Designing an antibody against a Tepidibacillus KOW domain protein

The target is a KOW domain-containing protein from Tepidibacillus, possibly just one domain of it. The binding site spans several strands, their neighbouring loops and part of a helix, and mixes charged side chains with hydrophobic ones.

Target sequence: MIKEQPLLNIGEIVEILTGREKGKYGVIIGKENDRYIFIADGDKRKFDQPKRKNIRHIRATGYISKEIVDSLDKNGKVTNAKLRYVLQDYLSNRLPLDEEKGE

Starting antibody Fv: VH: QVQLQESGPGLVEPSGTLSLTCAVSGGSITRDAVYTWVRQTPGTGLEWIGEIVDFFITNYNPSLKSRVTISVDKSKNQFSLKLSSVIAADTAAYYCARIHTDYSGPDYWGQGTLVTVSS VL: DIQMTQSPSSLSASVGDRVSITCRASQNVDDDLNWYQQKPGKAPKLLINAANTRQSGVPSRVSGSGSGTDFTLTISSLQSEDFATYYCQQTYDQSKTFGQGTKVEIK

Predicted starting complex, target first:
């Protein structure tokens, strides 16, 4: 396996690896550069106040929400309710035994 | 080939609003770049003001955040800076810039425009 | 704010000289550090990102090194086009603070 660089994509669900929010999930809504991204969860990190995170402090799940991508492409924004829905749906479908497949 | 040009009033009264526009030519405003404002004075040097990403995500210098708005007008292929409640210390040369998010291409800068806050 | 202190403030050098410019951060900034070149009457130009990654078109005689709090920009054999002012900038936190600059002048 040649090193496939993990691409961090707009609309991708990520796990936070450090700090007070360790173990929580968010959605990438913007990319500043190859090292820093903006994440939101529609709750504490609302769409209009995203958190700037170094990519070293997150783990990409590989799950890209088409609903989030479409909302950003069409409207330039996404509702906080939609962010919460997408994250809750992802986590609900990721059962303990299925977490290794959970995307 | 991408070119940036600042425009706006060169003189602003104290407590007024500094308003600048950066016109982008030779290419469109895109999601693969960050659109930035920086200012410079002989005494304080370079200061990062803020940026806009993906047409809507703004990231501002905390020292200026309460007074700064950066926005994009896609139809005019322009992005803008507004700095409210200006004071003499806001007198500076203002630059707009475009920097590719993965640094794969050259950065593009305007020529800079001097804005003076007169009292 | 994270303070960025450059040293020296200015230096005089001849074509062919090796020059080094240091940048010291008041706290750890990992390798989140850019270097810029600025010539009189011109906008800055990005030379180095992530402490040591050269931008496209930047000659190999220009290199960056360091991490944490201490960073160095080195020009191994100065050319006439290298006489300029150089700035570091941390991109670790949102203040994105620049150093005060180092002017490289012809001797």
């Amino acid at each position: 396996m040649i090193k496939e660089q993990p691409l961090l994509n707009i609309g991708e669900i990520v796990e936070i690896l450090t700090g007070r929010e360790k173990g929580k999930y968010g959605v990438i809504i913007g990319k500043e550069n190859d090292r820093y991204i903006f994440i939101a969860d529609g709750d504490k990190r609302k769409f209009d106040q995203p958190k700037r995170k170094n990519i070293r402090h997150i783990r990409a799940t590989g799950y890209i929400s088409k609903e989030i991508v479409d909302s950003l492409d069409k409207n330039g924004k996404v509702t906080n309710a939609k962010l919460r829905y997408v994250l809750q749906d992802y986590l609900s479908n990721r059962l303990p035994l299925d977490e290794e497949k959970g995307e | 080939q991408v070119q940036l040009q600042e425009s706006g009033p060169g003189l602003v009264e104290p407590s007024g609003t500094l308003s600048l526009t950066c016109a982008v030519s030779g290419g469109s405003i895109t999601r693969d770049a960050v659109y930035t404002w920086v200012r410079q004075t002989p005494g304080t040097g370079l200061e990062w003001i803020g940026e806009i990403v993906d047409f809507f995500i703004t990231n501002y210098n905390p020292s200026l955040k309460s007074r700064v708005t950066i926005s994009v007008d896609k139809s005019k292929n322009q992005f803008s800076l507004k700095l409210s409640s200006v004071i003499a210390a806001d007198t500076a040369a203002y630059y707009c810039a475009r920097i590719h998010t993965d640094y794969s291409g050259p950065d593009y800068w305007g020529q800079g425009t001097l804005v003076t806050v007169s009292s | 704010d994270i303070q960025m202190t450059q040293s020296p403030s200015s230096l005089s050098a001849s074509v062919g000289d090796r020059v080094s410019i240091t940048c010291r951060a008041s706290q750890n900034v990992d390798d989140d550090l850019n270097w810029y070149q600025q010539k009189p009457g011109k906008a800055p130009k990005l030379l180095i990102n992530a402490a040591n990654t050269r931008q496209s078109g930047v000659p190999s005689r220009v290199s960056g090194s360091g991490s944490g709090t201490d960073f160095t920009l080195t020009i191994s054999s100065l050319q006439s086009e290298d006489f300029a002012t150089y700035y570091c900038q941390q991109t670790y936190d949102q203040s994105k603070t620049f150093g005060q600059g180092t002017k490289v002048e012809i001797k």

Numbering runs sequentially along each chain. Every structure and outcome here is a computed prediction, untested by experiment. Each round alters the current lead, initially the starting antibody, and is judged against it. Substitutions carry forward only where stated.

How do heavy-chain E51→N and light-chain K96→Q change predicted binding? Decline, and a steep one. Both original residues meet the target's E32: K96 forms a salt bridge, while E51 packs against it despite their shared charge. With two neutral amides, no reliable complex emerges, and this round cannot apportion the blame.

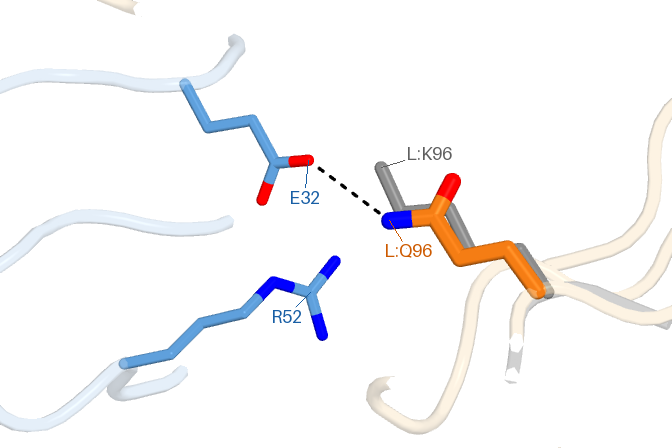
Light-chain K96→Q beside target E32 and R52, with the old side chain gray, the new one orange and target residues blue. Dashes in these pictures mark polar contacts in a single prediction; the text counts only contacts that most of the models share.

Do heavy-chain D54→Y and I57→Y favour binding or disfavour it? Neither, the prediction suggests. In CDR-H2, Y54 reaches target I10 and L72 and hydrogen-bonds to D73, where aspartate only grazed the surface. Y57 keeps target F38 but trades I29 for P50. CDR-H3 also gains contacts, yet the busier interface brings no clear benefit.

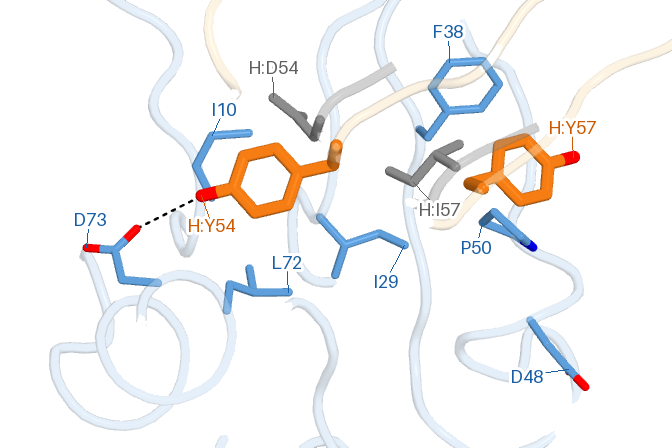
Heavy-chain D54→Y and I57→Y with target I10, I29, F38, P50, L72 and D73.

Do heavy-chain R31→T and D102→E improve binding? No, they are predicted to be roughly neutral. CDR-H1 loses its salt bridge to target D73, while the longer glutamate in CDR-H3 makes one to target K31. The changes may offset each other, or neither bridge may matter much.

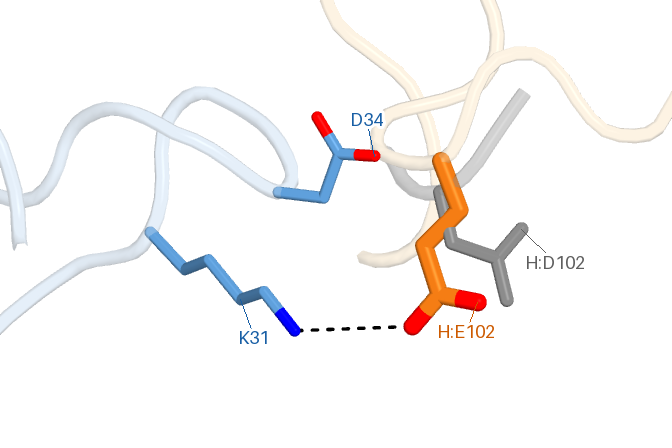
Heavy-chain D102→E with target K31 and D34.

Suppose heavy-chain V34→K and F56→L are introduced: what happens to binding? It is predicted to fall sharply. V34 rests against target E32, and F56 against F47, L72 and G76. The variant finds no dependable placement. Lysine may be too long for its spot, or leucine a poor stand-in for a flat ring.

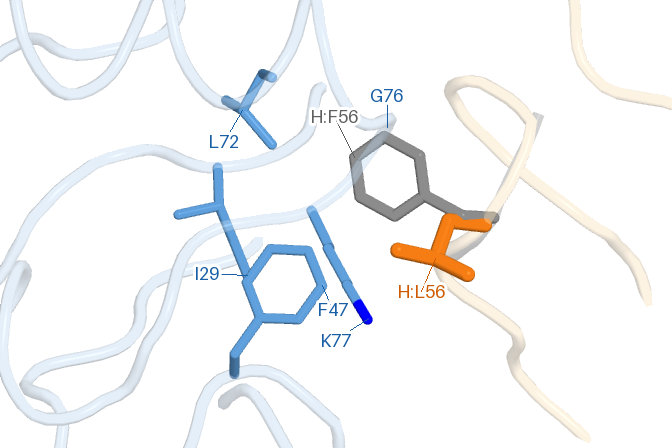
Heavy-chain F56→L with target I29, F47, L72 and G76.

Can heavy-chain V53→T and light-chain K96→R go in without costing binding? No, a large drop is predicted, and the docking becomes uncertain. Both look conservative, but threonine brings a hydroxyl to a hydrophobic contact with target F38. Arginine keeps the charge that pairs with target E32, but brings a bulkier group near the target's own R52. Either could be responsible.

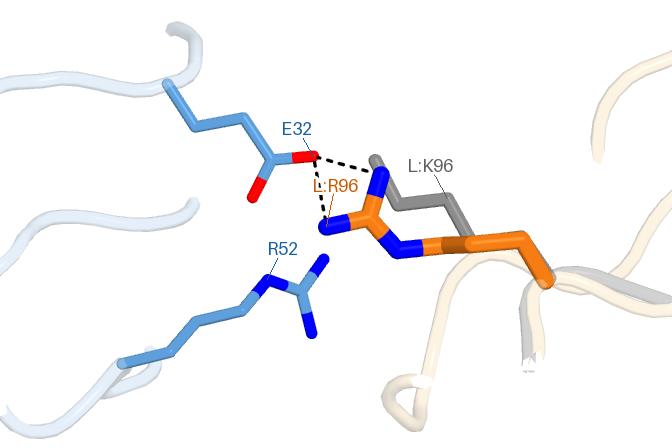
Light-chain K96→R with target E32 and R52.

Would heavy-chain E51→K make the antibody lose its grip? Yes, its predicted grip loosens greatly, leaving no trustworthy bound structure. Replacing an acid beside target E32 with a base looks attractive on paper. However, lysine might repel light-chain K96, which also meets E32, whereas E51 may help hold that charge cluster together.

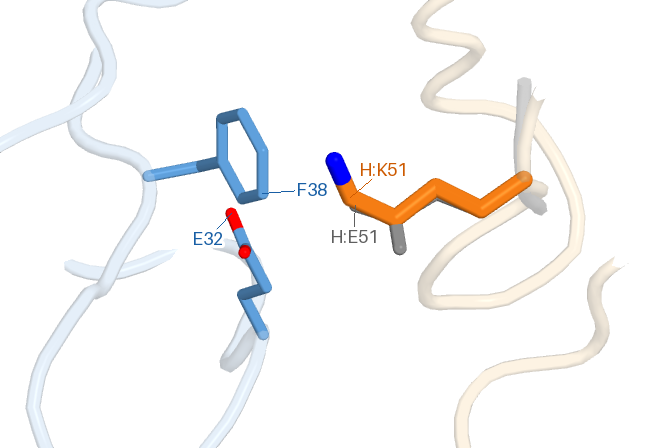
Heavy-chain E51→K with target E32 and F38.

What is the predicted consequence of light-chain K96→N? A severe decline, with no settled binding mode. Short, neutral asparagine cannot reproduce this CDR-L3 residue's salt bridge to target E32. Since the glutamine and arginine variants also fare badly, albeit alongside other substitutions, lysine's charge and shape may both matter.

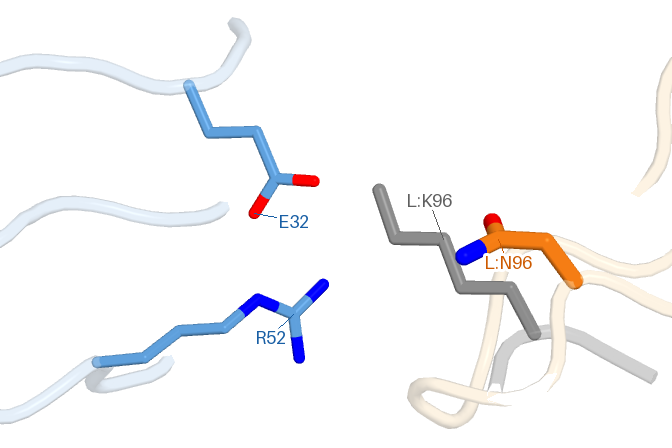
Light-chain K96→N with target E32 and R52.

Do heavy-chain I57→Y and light-chain A50→W help binding or hinder it? They hinder it, in the prediction. Y57 gives up target F38, lies against I29, G30 and F47, and hydrogen-bonds to the I29 backbone. W50 in CDR-L2 adds target N33 to alanine's contact with R35. Y57 appeared earlier in a neutral pair, which casts some suspicion on the bulky tryptophan, though the tyrosine sits differently here.

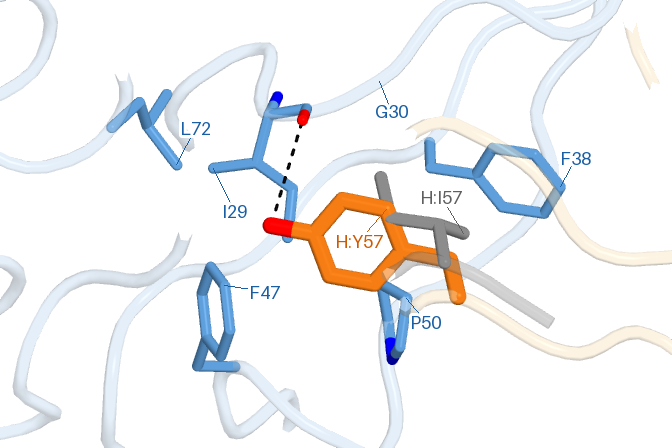
Heavy-chain I57→Y with target I29, G30, F38 and F47.

Does pairing heavy-chain F56→L with light-chain D32→E improve binding? No, predicted binding is much worse, and no convincing complex forms. D32 in CDR-L1 makes a salt bridge to target R35 and a hydrogen bond to Y36, which a longer acid might misalign. But L56 now features in two large losses, so the missing ring is also a plausible cause.

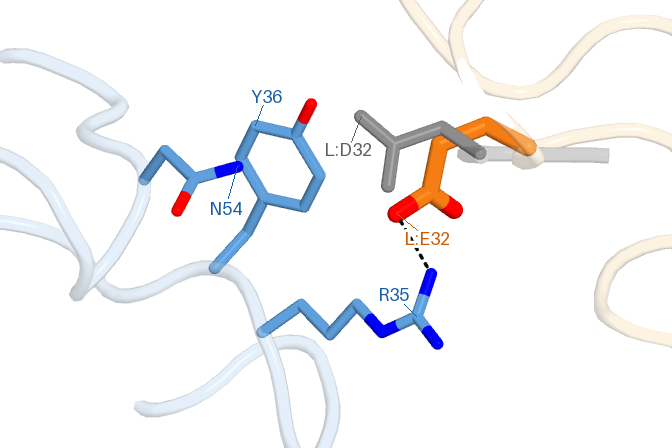
Light-chain D32→E with target R35, Y36 and N54.

What happens to binding with heavy-chain V34→T and T101→S? It is predicted to increase. Threonine is close to valine in size, but turns a packing contact with target E32 into a hydrogen bond to its backbone. S101 stops packing against E32 and keeps its backbone bond to target D34. Heavy-chain Y103 gains a backbone bond to D34 too, and V53 settles against target G30 and K31. Small hydroxyl residues seem to suit this exposed backbone, and the pair joins the current lead.

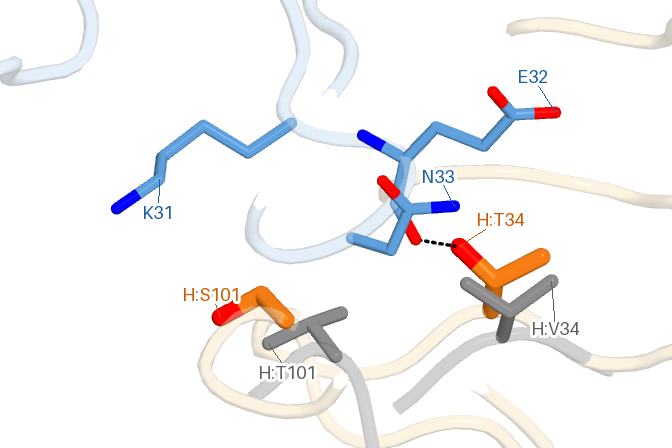
Heavy-chain V34→T and T101→S with target K31, E32 and N33.

Are heavy-chain V53→L and light-chain D31→N safe for binding? No, predicted binding drops. L53 keeps valine's contacts with target G30, K31 and E32 and adds F38, but heavy-chain N59 loses its own F38 contact. Neutral N31 gives up salt bridges to target R35 and R56. That lost charge pairing is a reasonable explanation, though crowding by leucine could contribute.

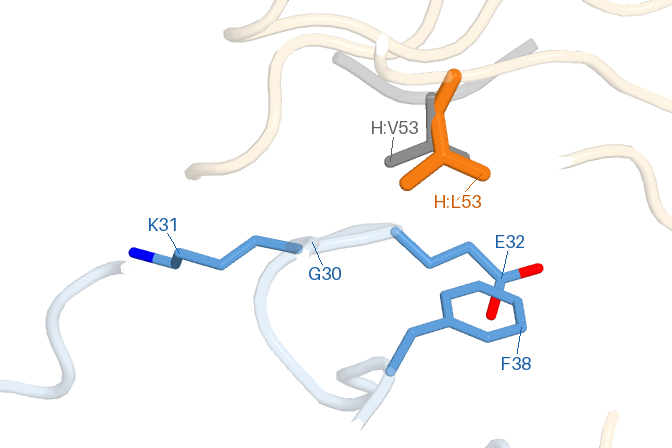
Heavy-chain V53→L with target G30, K31, E32 and F38.

Would heavy-chain F56→H loosen the antibody's grip? No, the modelled grip tightens. Histidine keeps target F47 and L72, trades G76 for I29, and hydrogen-bonds to the I29 backbone, although heavy-chain R31 loses a bond to the L72 backbone. A flat ring with a polar nitrogen apparently serves both the hydrophobic patch and the backbone beside it, as leucine could not. H56 enters the current lead.

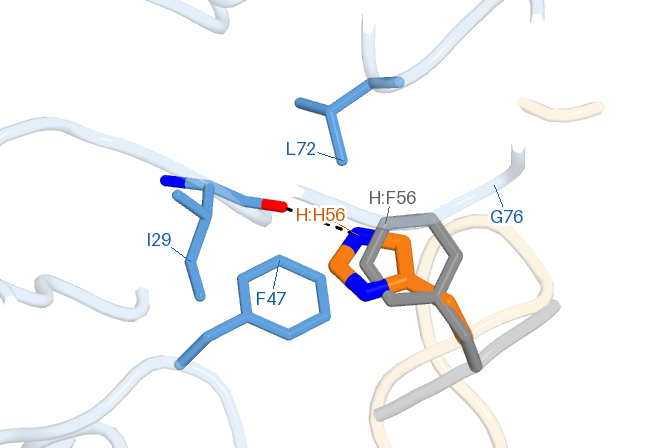
Heavy-chain F56→H with target I29, F47, L72 and G76.

How would you sum up light-chain A50→D with T91→F? A major predicted decline, with no credible docking. A50 only brushes target R35, and T91 in CDR-L3 bonds to target R52 through its backbone. Aspartate might pair with R35 but also lies near target D34, while phenylalanine might distort its loop. Neither explanation is tested separately.

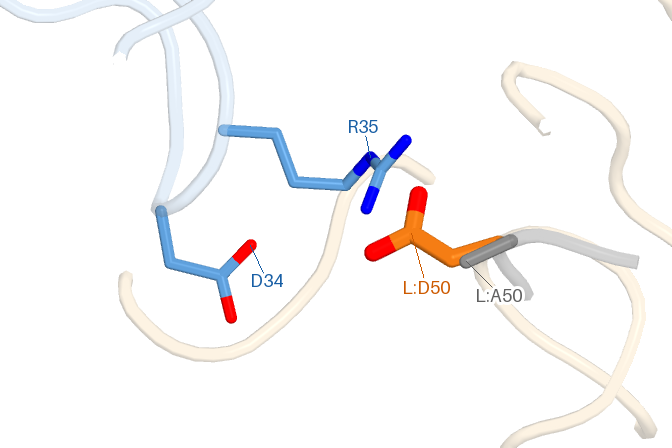
Light-chain A50→D with target D34 and R35, the variant overlaid on the earlier design's pose.

Do heavy-chain T34→V and light-chain D32→R favour binding? They strongly disfavour it in the prediction, and the antibody docks differently. V34 loses the bond to the target's E32 backbone. R32 abandons target R35 and Y36 to pair with D43, near K44. Since V34 supports the original arrangement in the starting antibody, repulsion between the new arginine and target R35 is the likelier cause.

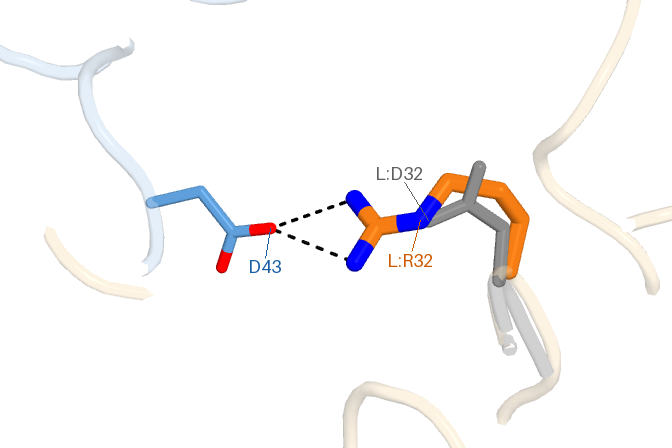
Light-chain D32→R with target D43, the old binder overlaid on the new pose.

Do heavy-chain D54→S and I57→V improve binding? Yes, they are predicted to. S54 keeps the hydrogen bond that aspartate makes to the target's K31 backbone in the current lead, but no longer packs against G30. V57 still touches target I29 and F38, while heavy-chain H56 stops packing on I29. The contacts do not explain the gain, though smaller residues may let CDR-H2 sit more comfortably. Both substitutions join the current lead.

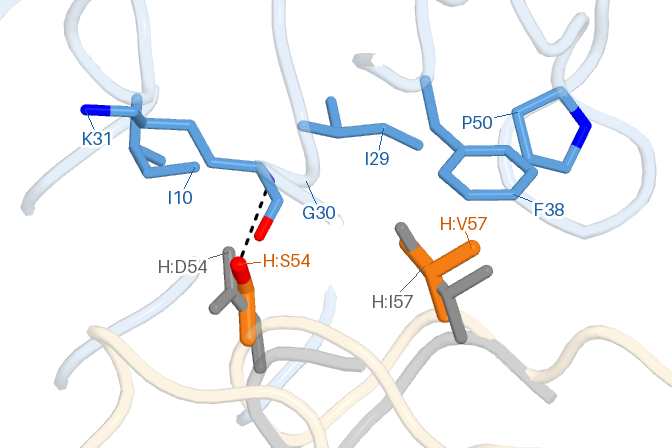
Heavy-chain D54→S and I57→V with target I29, G30, K31 and F38.

If light-chain N52→S is introduced, what happens to binding? The prediction stays put. Neither residue makes lasting contact with the target from this CDR-L2 position, so exchanging one small polar side chain for another has little to disturb.

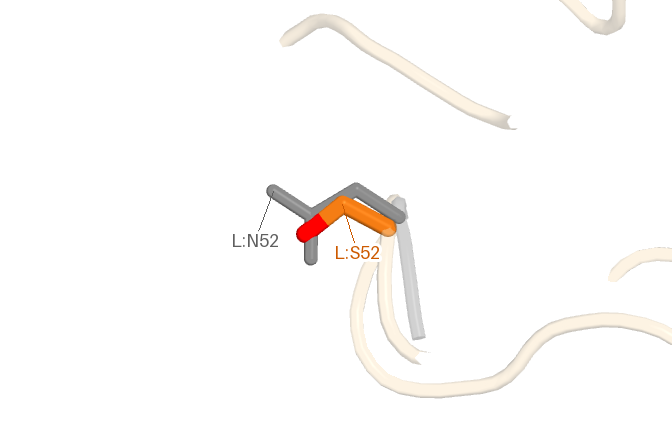
Light-chain N52→S, with no target residue close enough to draw.

Can heavy-chain S104→E and light-chain T91→A be made without losing binding? No, predicted binding drops steeply. A91 retains the backbone bond to target R52. E104, however, loses serine's hydrogen bond to target D34, and heavy-chain Y103 and S101 lose contacts with D34 and K31 respectively. An acid near D34 may push CDR-H3 away, though a structural role for T91 remains possible.

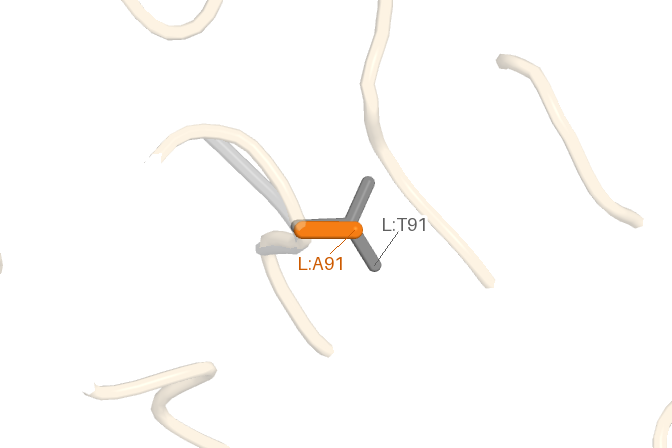
Light-chain T91→A, with no target residue near enough to show.

Would heavy-chain R31→S with light-chain D32→I weaken the grip? No, the modelled grip is about the same. S31 loses the salt bridge to target D73. I32 still packs against target Y36, but loses the hydrogen bond to it and the bridge to R35. Light-chain D31 also loses target R56, while light-chain Q94 gains R52. These polar contacts seem individually less essential than they look.

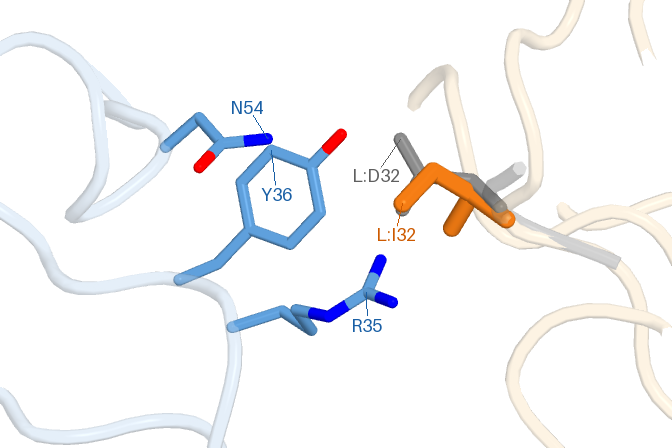
Light-chain D32→I with target R35, Y36 and N54.

The best design carries heavy-chain V34→T, D54→S, F56→H, I57→V and T101→S, with the light chain unchanged. It is predicted to bind far better than the start, through a confidently modelled interface.

Final design: VH: QVQLQESGPGLVEPSGTLSLTCAVSGGSITRDATYTWVRQTPGTGLEWIGEIVSFHVTNYNPSLKSRVTISVDKSKNQFSLKLSSVIAADTAAYYCARIHSDYSGPDYWGQGTLVTVSS VL: DIQMTQSPSSLSASVGDRVSITCRASQNVDDDLNWYQQKPGKAPKLLINAANTRQSGVPSRVSGSGSGTDFTLTISSLQSEDFATYYCQQTYDQSKTFGQGTKVEIK

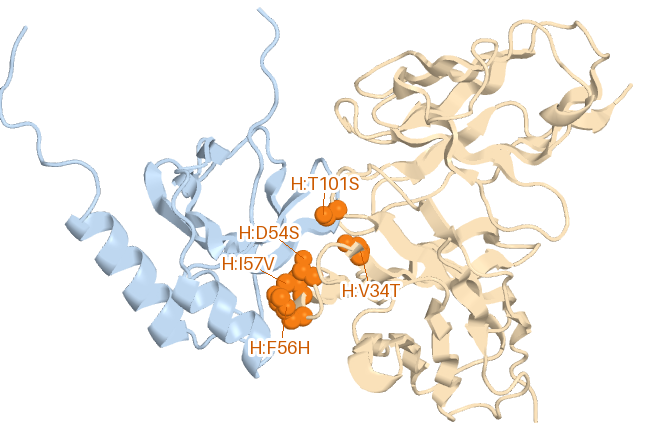
The final complex, with the target pale blue, the binder pale orange and the side chains that differ from the start as orange spheres.

Against this target, the predictions favour compact residues that hydrogen-bond to the exposed backbone from I29 to D34. Heavy-chain T34 and S54 do so with small hydroxyl side chains, while S101, Y103 and S104 hold CDR-H3 against target D34. Heavy-chain 56 is best served by histidine's polar ring, and valines at 53 and 57 cover the surface around target F38. Keep heavy-chain E51 and light-chain K96 around target E32, the light-chain T91 and Y92 backbone against R52, and probably an acid at light-chain 31 for R35 and R56.

Heavy-chain 31 and light-chain 52 appear tolerant, and light-chain 32 accepts isoleucine against target Y36. Avoid lysine at heavy-chain 51 and replacing light-chain K96. On the less certain evidence of paired substitutions, also avoid leucine at heavy-chain 56, an acid at heavy-chain 104, arginine at light-chain 32, and large rings at light-chain 50 or 91.